Researcher: The target is the prophage pi2 protein from Cellulosilyticum, possibly a single domain of it: MRLITPIYFASKTYSTDEAGDQVIEEKLRKVLSNKKSVGTNEFYQAHTAGMKPEFKIEVRKFDYKGEDKVIVDNVSYKIIRTYDNQSGFLELTLEGDVHVGS

The starting nanobody, numbered sequentially along its chain, is: QVKLQESGGGLVQPGGSLRLSCASSVPLSSILYMGWYRQAPGKQRELVAGIERTGGMLYADSVKGRFTISRDDAKNTVFLQMNSLTTEDTAVYYCNAERIKKGRIPDYWGQGTQVTVSS

A model of the two together, with the target as the first chain:
């Protein structure tokens, strides 16, 4: 079993309300991913050094629609790199906040 | 607050079927995503299947073709039809609901229902 970690891709959509004002909404789409390793030590070292932690996930290439934000375990991450590994999967590099909290 | 009540678990022989139900205390239209996770002893909890408010469905690869998720908005209930069960499907099955709340996706869990596949 390879794809077991649920994530949300997030994107913005734009609409107009009855008064004619633009409304920006987040569209969320849930997919399954493979969470590549971010060791506890690696995350701790990035946090201690004041750097933003990075980790990688894989998704089916078809599941990625060009979003720049993903939500994993209720935490938002930027998608800062994509890499096509030629197997039908896309590797996404995620950058998070150094602050840990709910 | 969202209260979730699972039912339909039990003991079944390999190759058998079960249908799980999860009733919600709130309308399903107010829930972003609702579905099922399972946890076998000594294993991490894993997503099994779910359905989004918009109708999108998600299945773990291990259950595709055997399990079917569905919803009945009038009954505020999500169902998991589990066919062709094997001993590897033995786990506690948890109903999960997710809502959207300013910048967060808080979730709610049922108490779990045991599914045991054993000859």
């Amino acid at each position: 079993m390879r794809l077991i970690t649920p994530i949300y891709f997030a994107s913005k959509t734009y609409s107009t309300d009855e008064a004619g004002d633009q409304v920006i909404e987040e569209k969320l789409r849930k997919v399954l991913s493979n969470k590549k390793s971010v060791g506890t030590n690696e995350f701790y070292q990035a946090h201690t050094a004041g750097m933003k932690p990075e980790f990688k996930i894989e998704v089916r290439k078809f599941d990625y629609k060009g979003e720049d934000k993903v939500i994993v375990d209720n935490v938002s991450y930027k998608i800062i790199r994509t890499y096509d590994n030629q197997s039908g999967f896309l590797e996404l590099t995620l950058e998070g906040d150094v602050h840990v909290g709910s | 607050q969202v209260k979730l009540q699972e039912s339909g678990g039990g003991l079944v022989q390999p190759g058998g079927s079960l249908r799980l139900s999860c009733a919600s205390s709130v309308p399903l239209s107010s829930i972003l995503y609702m579905g099922w996770y399972r946890q076998a002893p000594g294993k991490q909890r894993e997503l099994v299947a779910g359905i989004e408010r918009t109708g999108g469905m998600l299945y773990a690869d291990s259950v595709k073709g055997r399990f079917t998720i569905s919803r009945d908005d009038a009954k505020n209930t999500v169902f998991l039809q589990m066919n062709s069960l094997t001993t590897e499907d033995t786990a506690v099955y948890y109903c999960n609901a997710e809502r959207i709340k300013k910048g967060r996706i808080p979730d709610y869990w049922g108490q779990g229902t045991q599914v045991t596949v054993s000859s």

Modeller: All structures and effects here come from computation, not experiment.

Researcher: Would E98A, I100G and I105F in CDR3 be a step backward for this binder?

Modeller: Yes, predicted binding worsens. The binder's E98 hydrogen-bonds to target Y8 and forms a salt bridge with target K30, which alanine cannot do. I100 grazes target L28, while I105 rests against target Y8, L28 and I71. The mutant has no reliable pose, and the three effects can't be separated. The starting design remains the parent, the best so far.

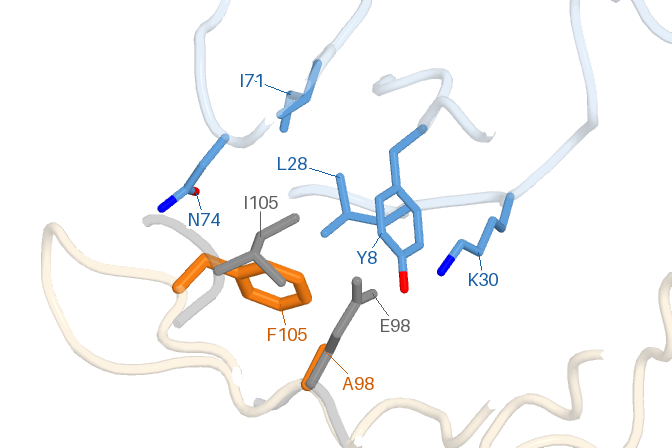
I105F and E98A overlaid on the parent's pose near target Y8, K30 and I71, with old side chains gray, new ones orange and target residues blue. The close-ups each come from a single predicted structure, whose polar contacts are dashed; the text counts only contacts that most of the models share.

Researcher: What's the likely effect of L58A in CDR2?

Modeller: Likely a loss in binding. Leucine lies against target K30, V31 and L32, and with alanine the placement becomes uncertain. A methyl group probably cannot cover that stretch of strand.

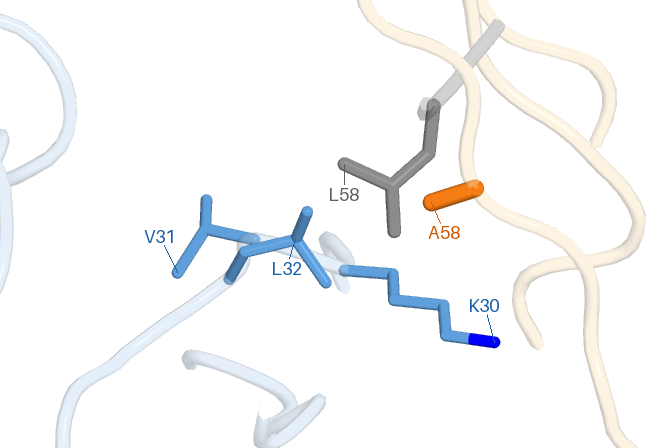
L58A beside target K30, V31 and L32.

Researcher: Do Y33L, L58Q and R104E bring stronger binding than the parent's?

Modeller: No, predicted binding weakens, with no dependable pose. Y33 in CDR1 loses the ring that leans on target K30, position 58 turns polar against a largely nonpolar patch, and R104, which only brushes target N74, reverses charge. Any could contribute.

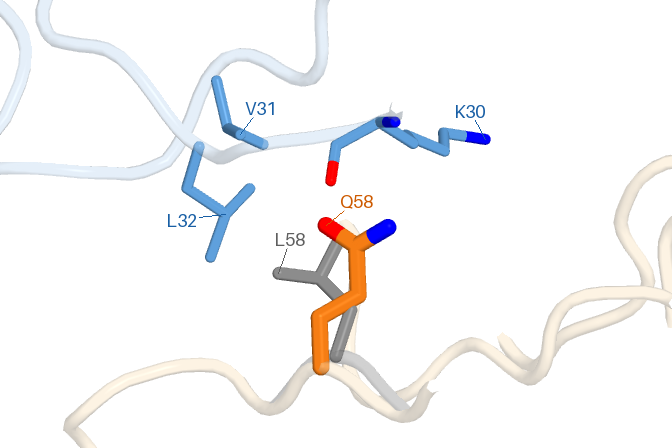
L58Q overlaid on the parent's pose by target K30, V31 and L32.

Researcher: Would Y33F, L58F and I100F set the binder back?

Modeller: Yes, modelled binding worsens. Phenylalanine keeps all three sites hydrophobic, but its rigid ring may not fit where leucine meets target V31 or isoleucine approaches target L28. Without a trustworthy pose, the cause stays open.

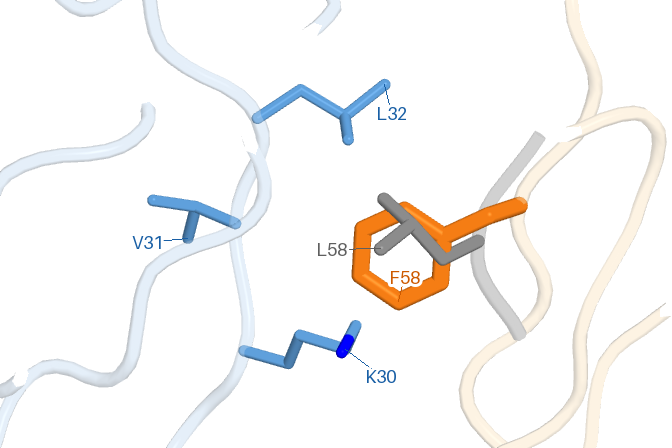
L58F next to target K30, V31 and L32.

Researcher: What should we expect from Y33F alone?

Modeller: A large predicted gain, making this the new parent. Both rings lie against target K30, so the contacts don't explain it. Perhaps tyrosine's hydroxyl is costly to bury there. The previous loss therefore seems to involve L58F, I100F or both.

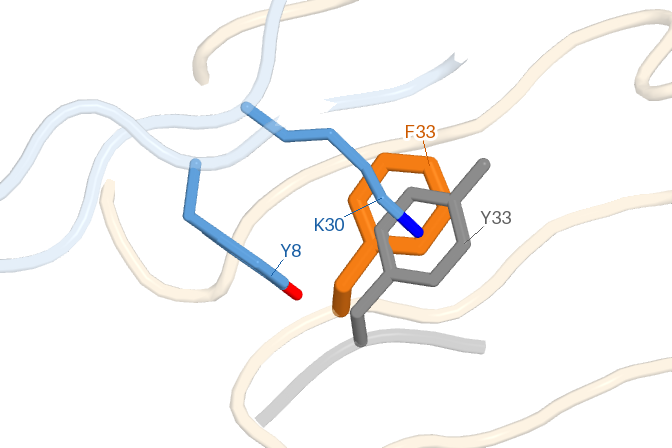
Y33F with target Y8 and K30.

Researcher: Do F33I, L58I and E98Q strengthen binding?

Modeller: No, predicted binding falls sharply, and no convincing pose emerges. Target K30 touches all three binder residues in the parent. The mutations remove a ring, move a branch point and neutralize the salt bridge partner, plausibly disturbing that lysine's whole surroundings.

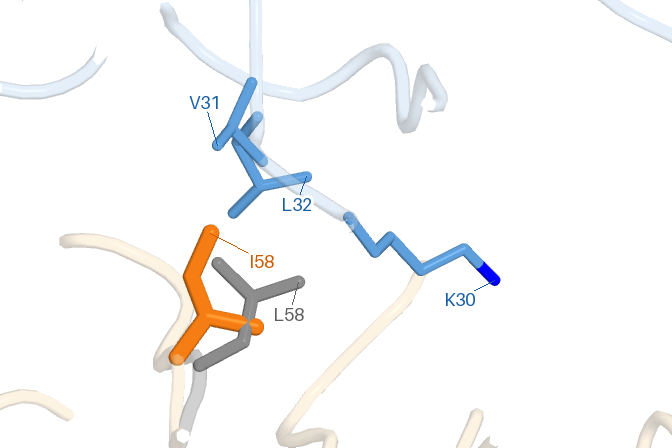
L58I overlaid on the parent's pose near target K30, V31 and L32.

Researcher: Would E98D, I100Y and D107H be a step backward?

Modeller: No, a predicted step forward, and all three carry on. The shorter D98 keeps the hydrogen bond to target Y8 and the salt bridge to K30, though it no longer packs against Y8. Y100 retains isoleucine's contact with target L28 and also reaches E26, lying against it and hydrogen-bonding. H107 grazes target N74, where aspartate had no lasting contact. In the binder's framework, Y37 gains a hydrogen bond to target K30, and L47 now touches it. The broader interface may explain the gain, but no single mutation can be credited.

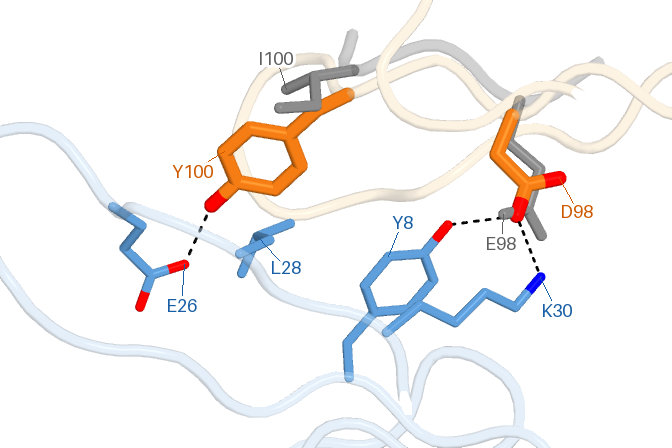
E98D and I100Y with target Y8, E26, L28 and K30.

Researcher: What's the likely effect of E52Q, N96T and D98I?

Modeller: Likely a heavy loss, with the pose unresolved. E52 in CDR2 lies against target R29, and N96 skims target K30. Isoleucine at 98 can supply neither the hydrogen bond nor the salt bridge, making it a natural suspect, though losing an acid beside R29 could matter too.

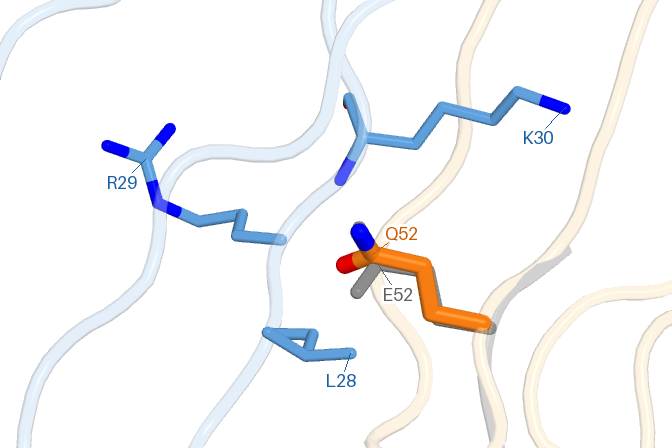
E52Q overlaid on the parent's pose beside target L28, R29 and K30.

Researcher: Does I105H bind more strongly than the parent?

Modeller: No, predicted binding is far weaker, and the placement is unreliable. I105 covers target Y8, L28 and I71 and makes a backbone hydrogen bond to N74. A flat, polar imidazole probably suits that hydrophobic cluster poorly.

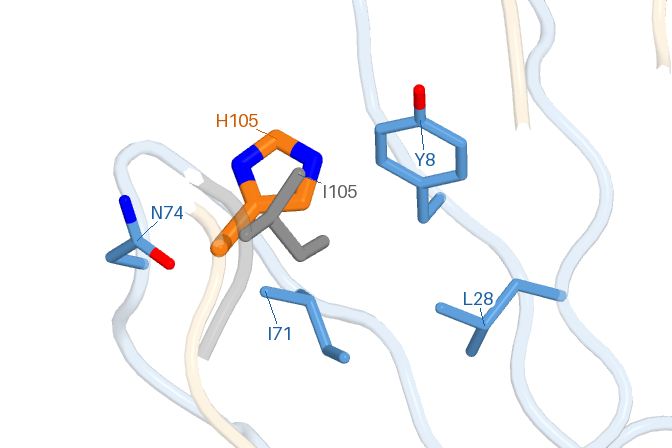
I105H overlaid on the parent's pose among target Y8, L28, I71 and N74.

Researcher: Would F33Q, E52Q and I105V lose ground?

Modeller: Yes, a great deal in the predictions. They take the ring from beside target K30, the charge from beside R29 and a carbon from the contact with Y8, L28 and I71. No credible pose remains to show which matters most.

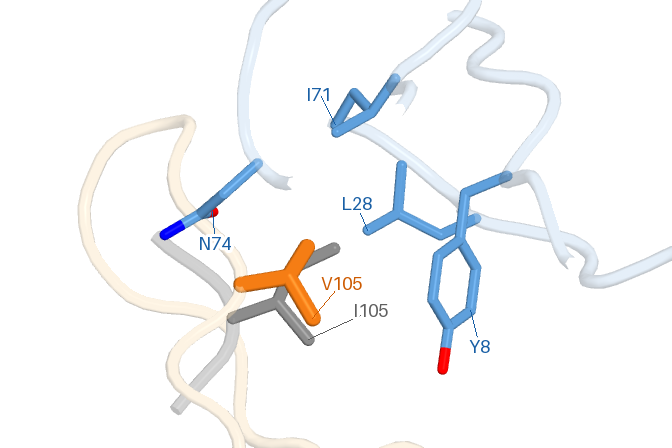
I105V with target Y8, L28, I71 and N74.

Researcher: What's the likely effect of Y100K?

Modeller: Likely no real change, so the parent keeps tyrosine. Lysine also lies along target E26 and L28, now hydrogen-bonding to E26's backbone, while the binder's L47 loses contact with target P6 and K30. A long side chain with a polar tip seems sufficient, and the positive charge brings no evident benefit.

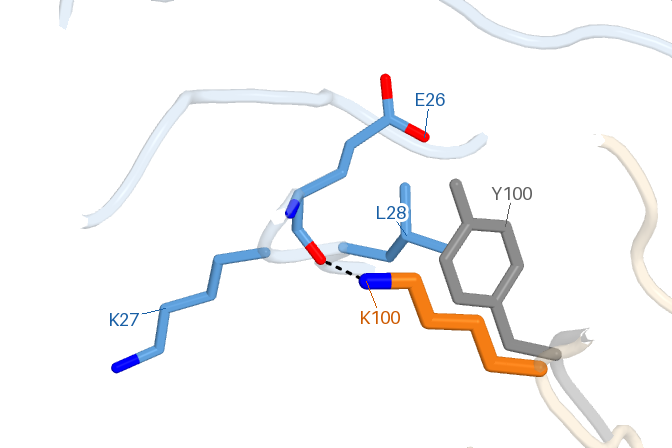
Y100K alongside target E26, K27 and L28.

Researcher: Do L32M, F33R and Y100F improve on the parent?

Modeller: No, predicted binding drops steeply, leaving no secure pose. The binder's L32 in CDR1 sits against target Y8 and L28, and methionine is more flexible. Arginine puts positive charge beside target K30, and F100 lacks the hydroxyl for bonding to E26. Repulsion is plausible, but isn't isolated.

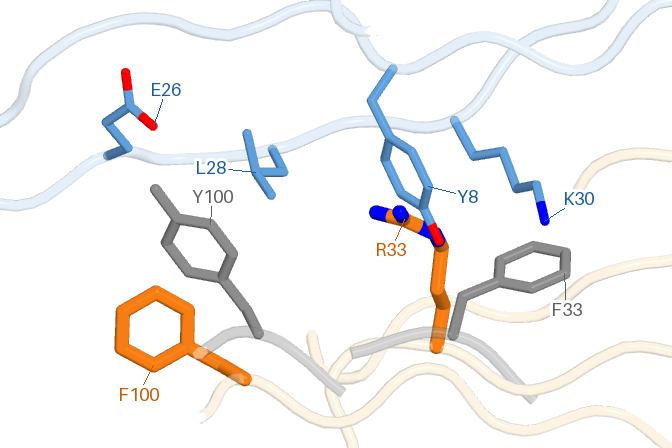
F33R and Y100F overlaid on the parent's pose near target Y8, E26, L28 and K30.

Researcher: Would E52S, L58M and H107Q be a step backward?

Modeller: Yes, modelled binding worsens greatly. Methionine preserves the contacts with target K30, V31 and L32, but S52 loses R29 and Q107 loses the light touch on N74. The binder's Y100 stops packing against target E26 and its L47 leaves K30, although D98 now rests on Y8. Thinner contact around the edges may be responsible.

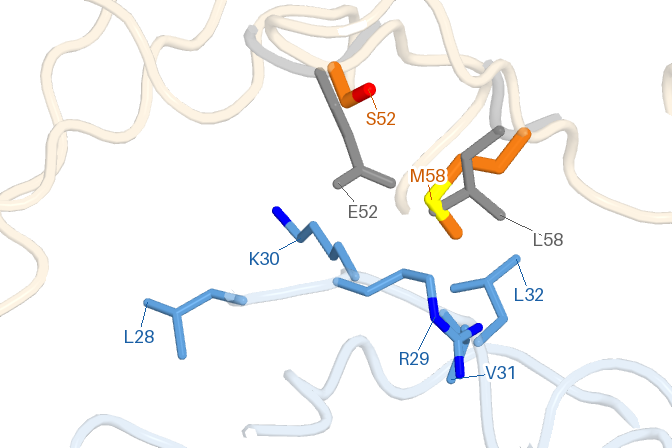
L58M and E52S along target residues L28 to L32.

Researcher: What's the likely effect of L32I, R99L and I105L?

Modeller: Likely a gain, and this mutant becomes the parent. The binder's I32 still touches target Y8 and L28, and position 99 has no persistent contact before or after. L105 keeps target Y8, L28 and I71 but loses the backbone hydrogen bond to N74, which H107 now hydrogen-bonds to instead. D98 gains packing on target Y8, while L47 loses K30. The reshaped hydrophobic side chains may fit better, but the contacts don't single out a cause.

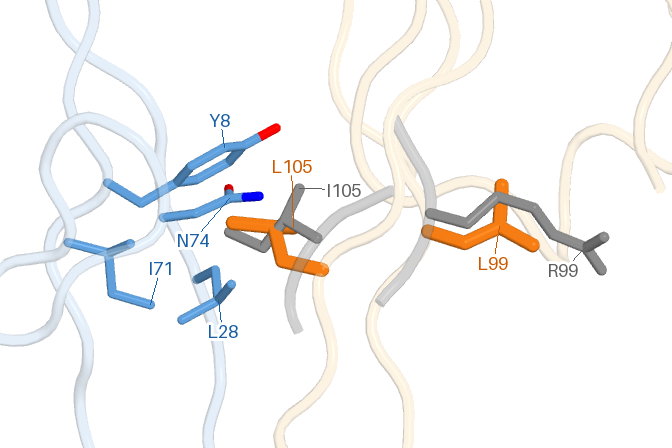
I105L and R99L with target Y8, L28, I71 and N74.

Researcher: Do E52S, L58N and H107E give stronger binding?

Modeller: No, predicted binding weakens severely, with no dependable placement. In this parent, E52 touches target R29 and hydrogen-bonds to K30's backbone, probably beyond serine's reach. Asparagine makes position 58 polar, and glutamate replaces the histidine bonded to target N74. All three sites are put at risk together.

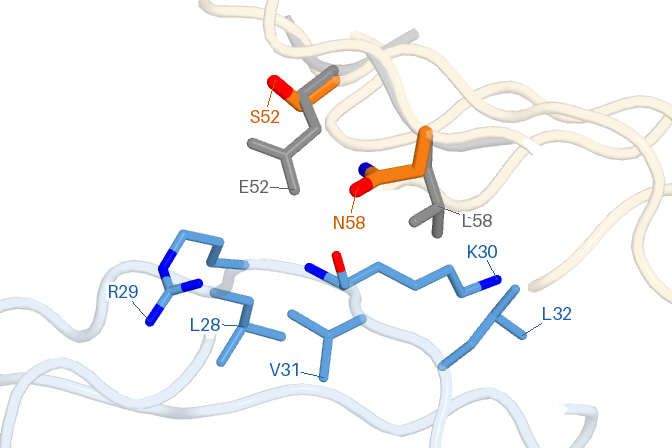
L58N and E52S overlaid on the parent's pose along target L28 to L32.

Researcher: Would R104T set the binder back?

Modeller: No, the prediction is more like standing still, and the parent keeps arginine. Neither residue holds a contact with the target, which probably explains the tolerance.

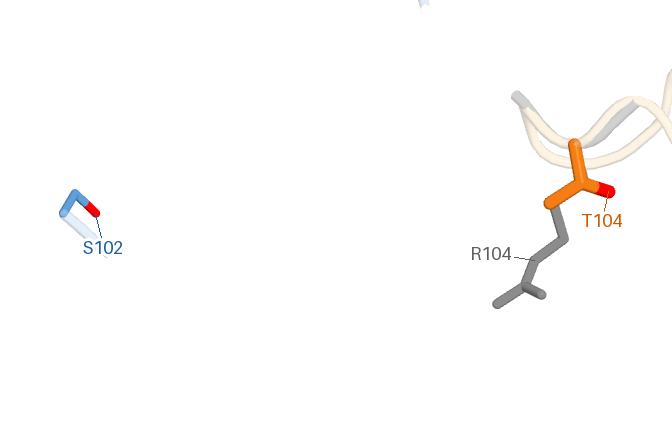
R104T with target S102.

Researcher: What's the likely effect of I32L, E52S and L58S?

Modeller: Likely a large loss, with an uncertain pose. Leucine at binder position 32 served earlier parents, so suspicion falls more on the serines, which offer little surface to the target strand from R29 to L32.

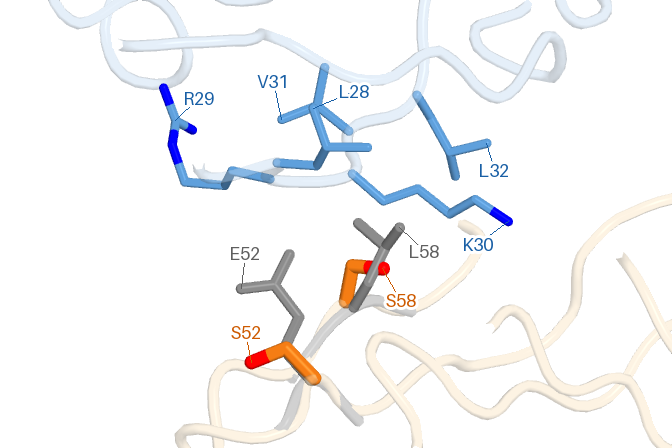
L58S and E52S overlaid on the parent's pose beside target L28 to L32.

Researcher: Do F33L, G103I and R104F bring stronger binding?

Modeller: No, predicted binding is much weaker, and no reliable pose is found. F33 now lies against both target Y8 and K30, and leucine may not replace its flat face. G103 and R104 have no stable target contacts, but replacing glycine could distort CDR3.

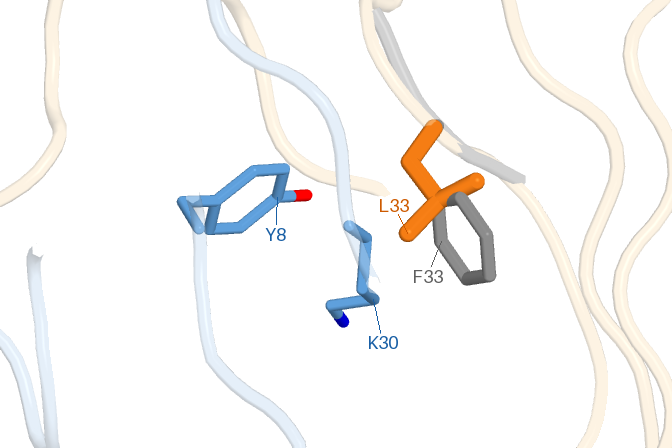
F33L overlaid on the parent's pose near target Y8 and K30.

Researcher: Which design comes out best?

Modeller: The one carrying L32I, Y33F, E98D, R99L, I100Y, I105L and D107H. It is predicted to bind far better than the start, with moderate confidence in its interface: QVKLQESGGGLVQPGGSLRLSCASSVPLSSIIFMGWYRQAPGKQRELVAGIERTGGMLYADSVKGRFTISRDDAKNTVFLQMNSLTTEDTAVYYCNADLYKKGRLPHYWGQGTQVTVSS

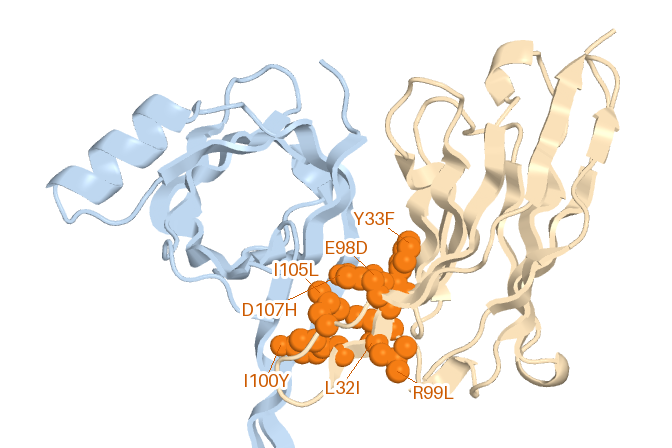
The final complex, target pale blue and binder pale orange, with side chains that differ from the start as orange spheres.

Researcher: What does this target want from a binder?

Modeller: The predictions favor surrounding target K30 with phenylalanine at binder position 33, an acid at 98 that also bonds to target Y8, and a hydrogen bond from framework Y37. They favor leucine or isoleucine at binder positions 32 and 105 over the hydrophobic patch around target Y8 and L28, and leucine at 58 along target K30 to L32.

At the edges, they favor glutamate at 52 beside target R29, tyrosine or lysine at 100 beside E26, and histidine at 107 by N74. The binder's framework adds L47 against target L32 and a salt bridge from D61 to target R60, though its K64 sits near that same positive charge.

The clearest things to avoid are alanine at 58, histidine at 105 and the tyrosine hydroxyl at 33. Losing the ring at 33, losing the acid at 52 or 98, or making 58 polar also accompanies predicted losses, but only in combined mutants, so those warnings are less certain.